Reading the interface between a minibinder and the protease Prp

The starting design is a 66-residue minibinder that lays its first and third helices against a mostly helical face of the ribosomal processing cysteine protease Prp from Peptoniphilus. Every structure here, and every gain, loss or tie, is computed rather than measured.

Target sequence: MTRIDLYKKGDYYYGFKSCGHAEGDFDTLVCSSISTLTQTLYFTLIEKLGISESDISDTQGDGLLKIEILKSEIFKRNDIQTCFEFMIKGIELIDEAYPGYLTLKKVEVQND

Starting binder sequence: SRRRRRRLRSEMDGHADELGGVLRRNGYPRDEAEELVRRVKAAEEPFDILAAMTVIIVTVIKVLAQ

Structure prediction before any mutation:
């Protein structure tokens, strides 16, 4: 099971965590698709939208990718939110096509 | 950074090998599957790697939908 947590503060997405791996006949396809979507978000932020690497917390491990934009004035930009919504829609379409391979959860962060 | 680019390279090479296997196991021509994998591995820039990955992923989806 691939687990995806979407980090929100109020109405603004600011990061995500993806961990685990899909299991079943479509496991390779689902894992590769999620990895491609999440990595595309990361490189779009850095290379196209001008976010400094120092403003993003990036954690990677075995079956783990976690990304957080550290400043609210950055993640509140409309172009940033549109990119998150694009990635999220892609993940939702994968989940709809391949039920039972991933979970997608919104995590509200209250303090700090 | 070079570290994040190396991580992308390593991760996508692994996915490409696995997807190439899926293609071959499902009757897709061997030479064409190997070419799709080669394109992922030959790409240097992150967006070129990710674009090549998108092509092989879409190809797998089409083959599995048959």
């Amino acid at each position: 099971m691939t687990r995806i947590d979407l980090y929100k503060k109020g109405d603004y997405y600011y990061g995500f965590k993806s961990c685990g791996h899909a299991e079943g006949d479509f496991d390779t396809l689902v894992c590769s698709s999620i990895s491609t979507l999440t990595q595309t978000l990361y490189f779009t932020l850095i290379e196209k939208l001008g976010i400094s690497e120092s403003d993003i917390s990036d954690t990677q491990g075995d079956g783990l990718l976690k990304i957080e934009i550290l400043k609210s004035e950055i993640f509140k930009r409309n172009d940033i939110q549109t990119c998150f919504e694009f990635m999220i829609k892609g993940i939702e379409l994968i989940d709809e096509a391949y039920p039972g391979y991933l979970t997608l959860k919104k995590v509200e962060v209250q303090n700090d | 950074s070079r570290r994040r680019r190396r991580r992308l390279r390593s991760e996508m090479d692994g996915h490409a090998d696995e997807l190439g296997g899926v293609l071959r196991r499902n009757g897709y021509p061997r030479d064409e599957a190997e070419e799709l994998v080669r394109r992922v591995k030959a790409a240097e820039e992150p967006f070129d790697i990710l674009a090549a990955m998108t092509v092989i992923i879409v190809t797998v989806i089409k083959v599995l939908a048959q």

On the binder's first helix, Arg4 forms salt bridges with target Glu53 and Asp58, Leu8 rests against target Gln39 and Phe43, and Glu11, Met12, His15 and Leu19 follow the target helix toward Thr28. On the third, Pro46 and Phe47 meet target Phe43, Leu50 sits against target Thr36, Gln39 and Thr40, and Ile57, Val60, Ile61 and Leu64 cover the stretch from target Ser32 to Phe26. Each new design is built on and compared with the best so far, called the working design.

What does Leu8Lys+Pro46Asn do? The predicted effect is strongly negative. Both original residues lie against target Phe43, and the variant cannot be placed reliably. Polar groups may suit that aromatic ring poorly, though the blame cannot be divided between the edits.

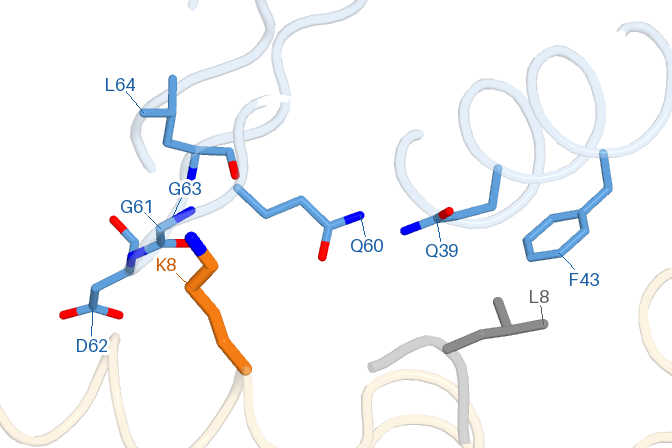
Leu8Lys is overlaid on the earlier pose, with the old side chain gray, the new one orange and target residues, including Gln39 and Phe43, blue. Each close-up shows one of several predicted models, with close polar atoms joined by dashes; the discussion ignores those that don't recur across predictions.

How does Leu8Tyr fare on its own? It is predicted to bind much more weakly, with no dependable binding arrangement. The space leucine fills beside target Gln39 and Phe43 probably cannot take a large ring with a polar tip.

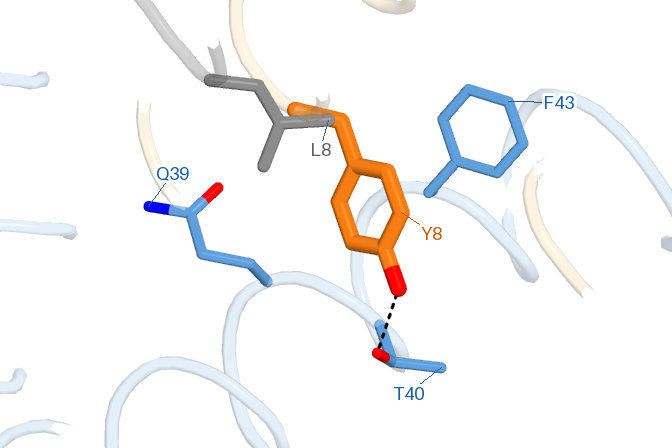
Leu8Tyr is shown with target Gln39, Thr40 and Phe43.

And Leu8Tyr+Ile57Asn? Predicted affinity is again far lower, and the binder's placement is uncertain. Asparagine replaces a nonpolar side chain that lay against target Ser32, but Leu8Tyr is so damaging alone that this says little about position 57.

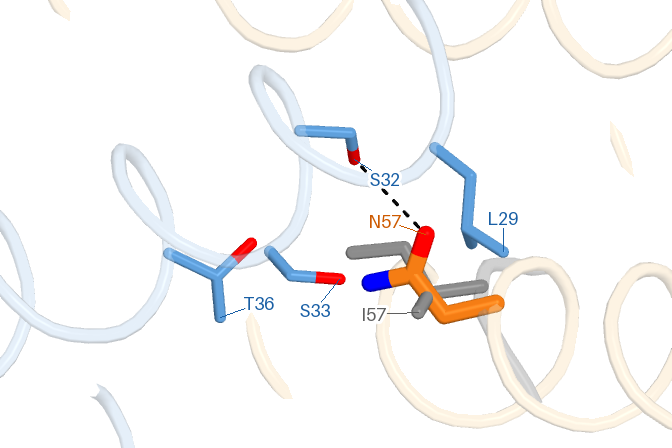
Ile57Asn is shown with target Leu29, Ser32, Ser33 and Thr36.

What about Arg7Lys+Leu8Val? The predicted effect is negative. Lysine still touches target Gln60 but lacks arginine's hydrogen bond to it, while valine reaches target Phe43 but not Gln39. Binder Arg4 and Met12 pick up contacts with that glutamine, apparently without making up the loss.

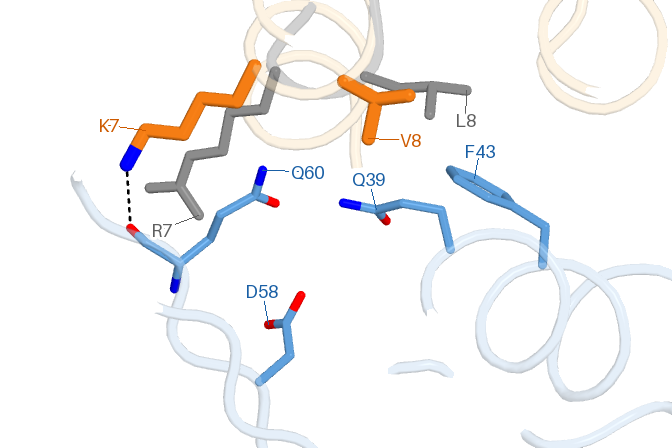
Arg7Lys+Leu8Val is shown with target Gln39, Phe43, Asp58 and Gln60.

What follows from Leu19Pro+Ile57Gly? Predicted affinity falls steeply, and no convincing pose emerges. Both original side chains meet target Ser32, and the leucine also meets Thr28. Proline and glycine offer less packing surface and tend to destabilize helices, so the binder's fold may suffer too.

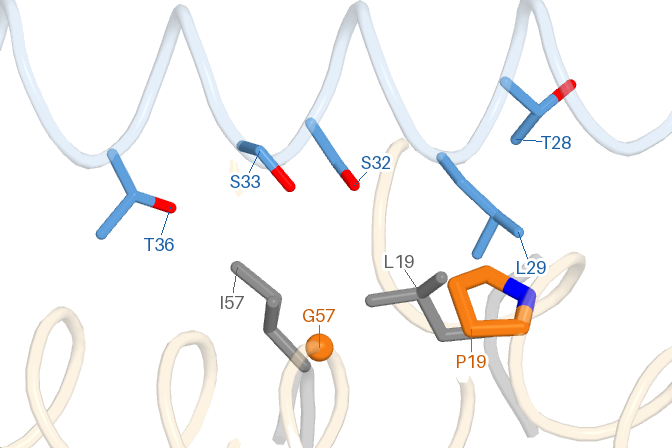
Leu19Pro+Ile57Gly appears beside target Thr28, Leu29 and Ser32.

Does Arg4Phe change anything? Predicted affinity stays about the same, so the edit is not kept. The salt bridges to target Glu53 and Asp58 and the hydrogen bond to Tyr42 give way to packing against target Tyr42, Asp58, Gln60 and Leu65. Binder Arg3 now pairs with target Asp58, binder Arg5 meets target Phe43, and binder Arg7 moves its hydrogen bond from target Gln60 to the backbone of target Leu64. The gains and losses seem to cancel.

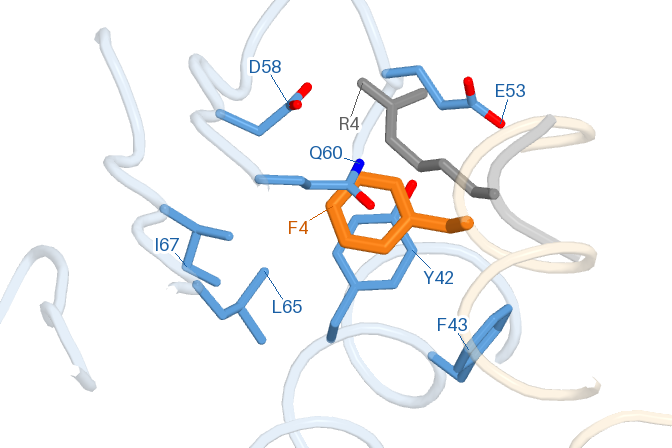
Arg4Phe is shown with target Tyr42, Glu53, Asp58, Gln60 and Leu65.

How does Ser1Arg+Leu50Asn compare? It is predicted to bind far more weakly and has no trustworthy pose. Binder Ser1 had a backbone hydrogen bond with target Glu53, and binder Leu50 lay against target Thr36, Gln39 and Thr40. Burying a polar amide mid-interface is a plausible cause, although neither edit is tested alone.

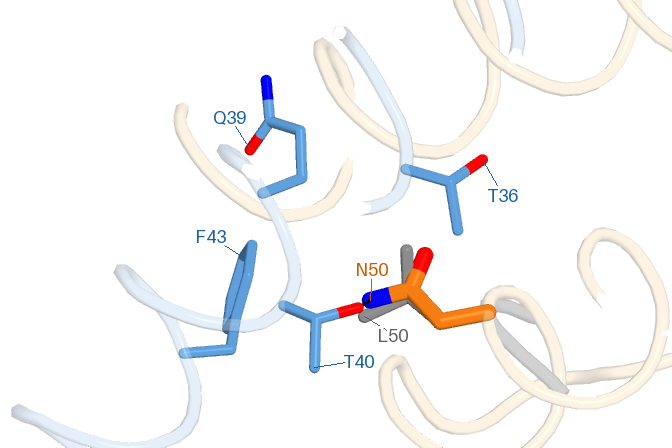
Leu50Asn is shown with target Thr36, Gln39, Thr40 and Phe43.

What happens with Leu8Ile+Met53Thr? Predicted affinity is lower. Like valine, isoleucine keeps target Phe43 and loses Gln39, which suggests that branching close to the backbone fits less well here. Binder position 53, on the third helix, only grazes the target with either side chain.

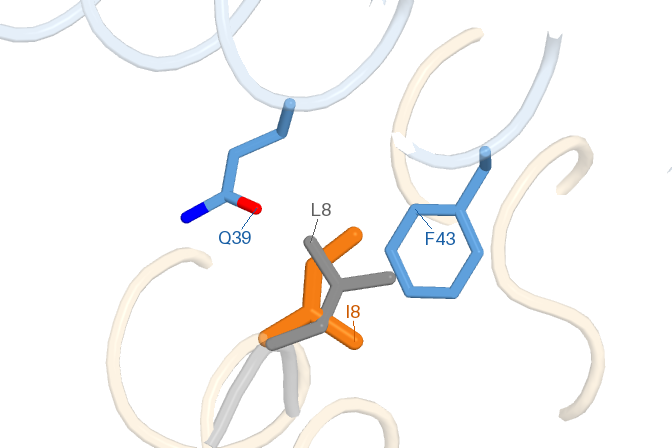
Leu8Ile appears beside target Gln39 and Phe43.

Where does Arg4Met+Glu11Gln lead? The predicted effect is positive, and this replaces the start as the working design. Methionine trades arginine's polar bonds for packing against target Tyr42, Asp58, Gln60 and Leu65, and the neighboring binder arginines rearrange as they did with phenylalanine. Binder Gln11 keeps the hydrogen bonds to target Ser35 and Gln39. Since Arg4Phe made similar contacts and only tied, the gain could come from methionine's flexibility, the loss of charge at position 11, or both.

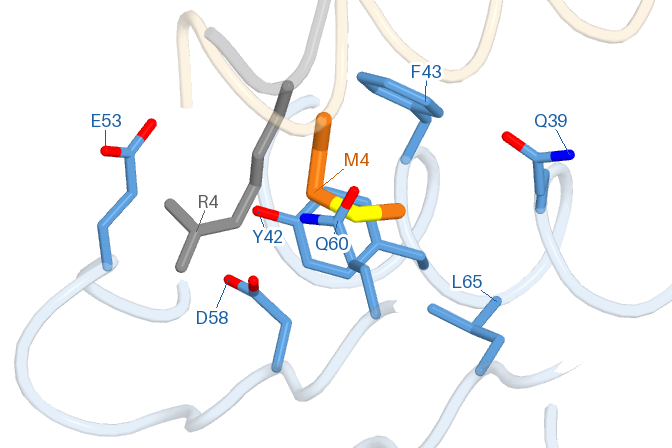
Arg4Met is shown with target Tyr42, Glu53, Asp58, Gln60 and Leu65.

What does Leu8Ile+Leu50Met do to this working design? It makes predicted affinity much lower. Isoleucine again misses target Gln39, while methionine holds target Thr36 and Gln39 but loses Thr40. Both replacements are hydrophobic, so shape probably matters here as well as polarity.

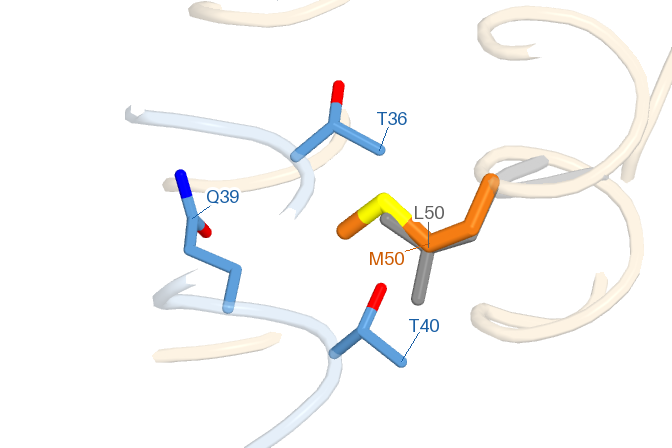
Leu50Met is shown with target Thr36, Gln39 and Thr40.

How about Arg3Asn, near the start of the first helix? The predicted effect is roughly neutral, and arginine stays. The salt bridge to target Asp58 disappears and asparagine only brushes target Gln60, so that ion pair seems to contribute little.

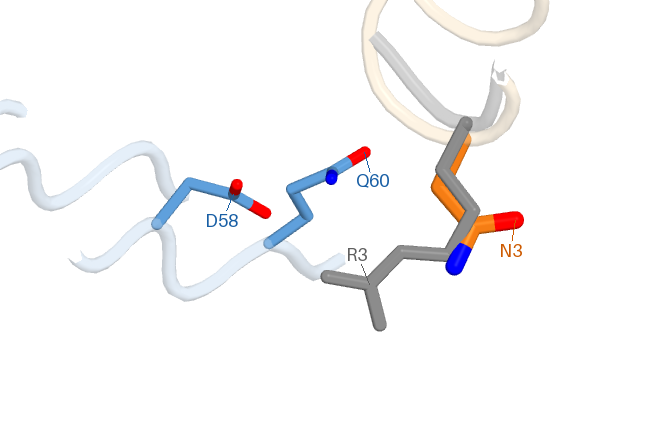
Arg3Asn appears beside target Asp58 and Gln60.

What comes of Met4Glu+Ile57His? This design is predicted to bind much more weakly. Glutamate packs only against target Tyr42 and brings a negative charge close to target Asp58, while binder Arg3, Arg5 and Arg7 lose their recently gained contacts. Histidine hydrogen-bonds to target Ser32 and extends its packing to Leu29, Ser33 and Thr36. Charge repulsion is a likely cost, but the histidine's added contacts could also reflect crowding.

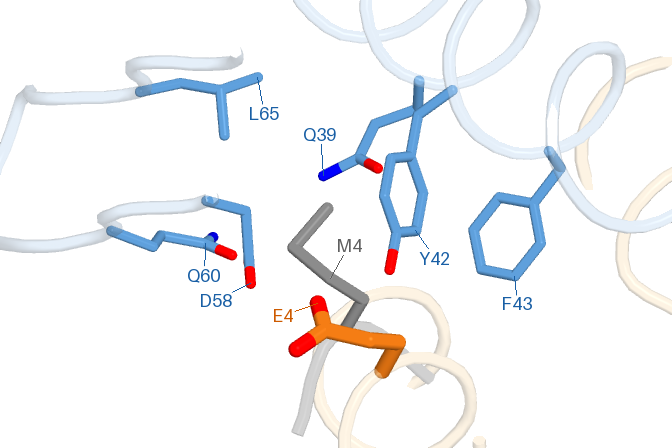
Met4Glu is shown with target Tyr42, Asp58, Gln60 and Leu65.

What is the effect of Glu18Ala, farther along the first helix? Predicted affinity is far higher, and the edit joins the working design. Its own contacts do not explain this, since both side chains hardly reach target Thr28. Nearby, however, target Asp25 gains packing from binder Val22, a salt bridge from binder Arg25 and a hydrogen bond from binder Asn26. Removing the glutamate may ease repulsion or free the arginine from pairing within its own helix. The gain comes even though binder Met4 leaves target Gln60 and binder Phe47 leaves target Thr44.

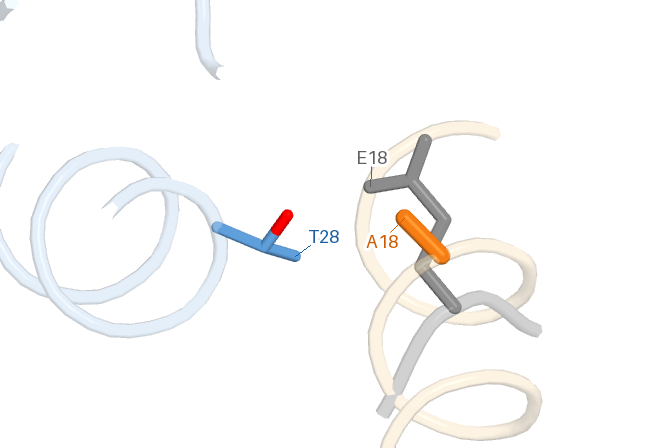
Glu18Ala appears beside target Thr28.

How does Met12Gln turn out? The predicted effect is negative. Packing against target Ser35 becomes a hydrogen bond, and binder Ser1 gains a hydrogen bond to target Glu53. An amide must shed water to enter an interface, and the new bonds may not repay that cost.

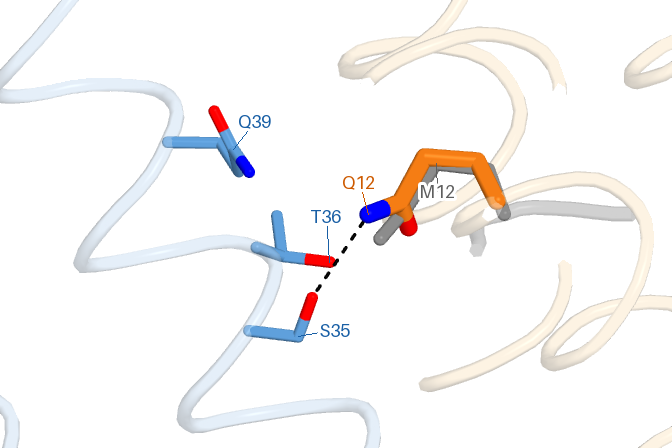
Met12Gln is shown with target Ser35, Thr36 and Gln39.

And Arg25His? Predicted affinity is essentially unchanged, so the working design keeps arginine. A hydrogen bond replaces the salt bridge to target Asp25, and binder Arg7 regains its hydrogen bond to target Gln60. The aspartate appears to accept either kind of partner.

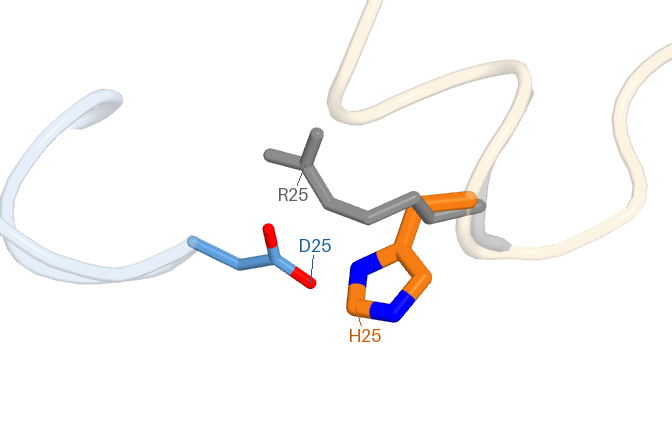
Arg25His appears beside target Asp25.

What does Met4Val+Val22His bring? It is predicted to bind more weakly. Valine at position 4 keeps target Tyr42 but exchanges Asp58 for Phe43, and histidine keeps target Asp25 but loses Thr28. Binder Leu64 also parts from target Asp25. Contacts gained by binder Ser1, Arg7 and Phe47 apparently fail to compensate, and either edit could be responsible.

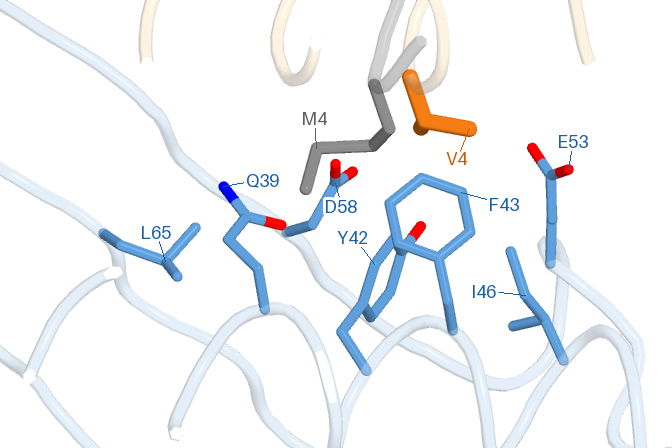
Met4Val is shown with target Tyr42, Phe43 and Asp58.

How does Gln11Asp+Ile61Met fare? It is predicted to bind more tightly and becomes the working design. Binder Gln11 by now only skims target Ser35 and Gln39, whereas aspartate hydrogen-bonds to Gln39. On the third helix, the longer methionine keeps target Leu29 and also reaches Tyr98. Binder Ser1, Met4 and Met12 add packing against target Glu53, Ile67 and Gln39, respectively. The credit belongs to the pair, since neither edit is isolated.

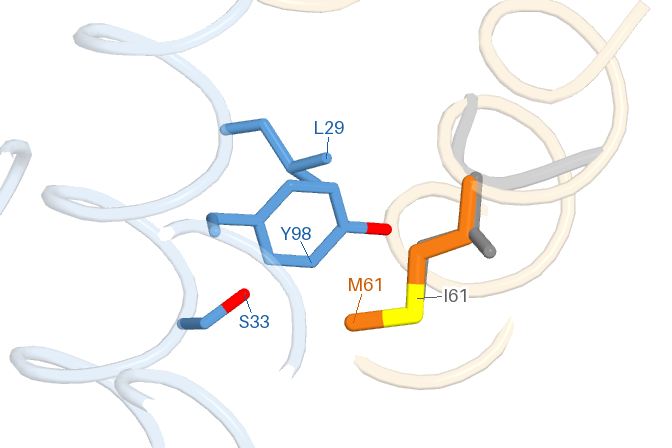
Ile61Met is shown with target Leu29, Ser33 and Tyr98.

This working design is the best of the series. It differs from the start by Arg4Met+Glu11Asp+Glu18Ala+Ile61Met, its predicted affinity is far higher, and its interface is modelled with confidence.

Final binder sequence: SRRMRRRLRSDMDGHADALGGVLRRNGYPRDEAEELVRRVKAAEEPFDILAAMTVIIVTVMKVLAQ

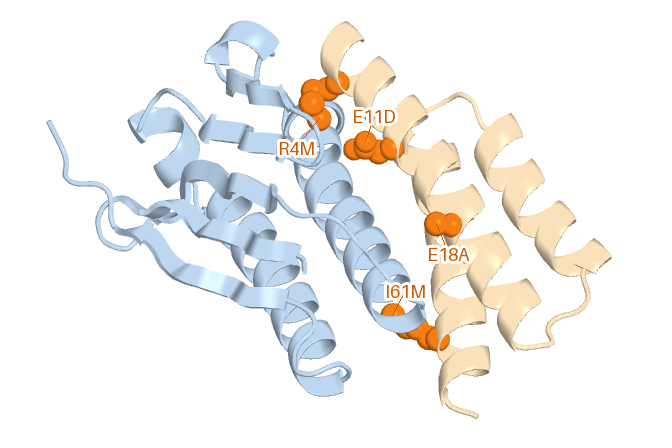
The final complex shows the target in pale blue and the binder in pale orange, with side chains that differ from the start as orange spheres.

For this target, the predictions favor a closely fitted nonpolar center, with leucine at binder positions 8 and 50 against target Thr36, Gln39, Thr40 and Phe43, and methionine over glutamine at 12. Binder Leu19, Val22, Pro46 and Ile57 also look worth keeping, though they were changed only alongside other edits. Binder His15 and Phe47 contact the target but were never varied.

Around that center, paired edits favor flexible methionines at binder position 4, by target Tyr42 and Leu65, and at 61, by target Leu29 and Tyr98, with a hydrogen-bonding partner for target Gln39 at 11. The clearest single gain comes from small, uncharged alanine at binder position 18, accompanied by polar contacts from 25 and 26 to target Asp25. Binder positions 3 and 25 allow some latitude. The predictions argue against bulky, polar or beta-branched replacements for the central leucines, helix-breaking residues in the contact helices, and acidic side chains near target Asp25 or Asp58.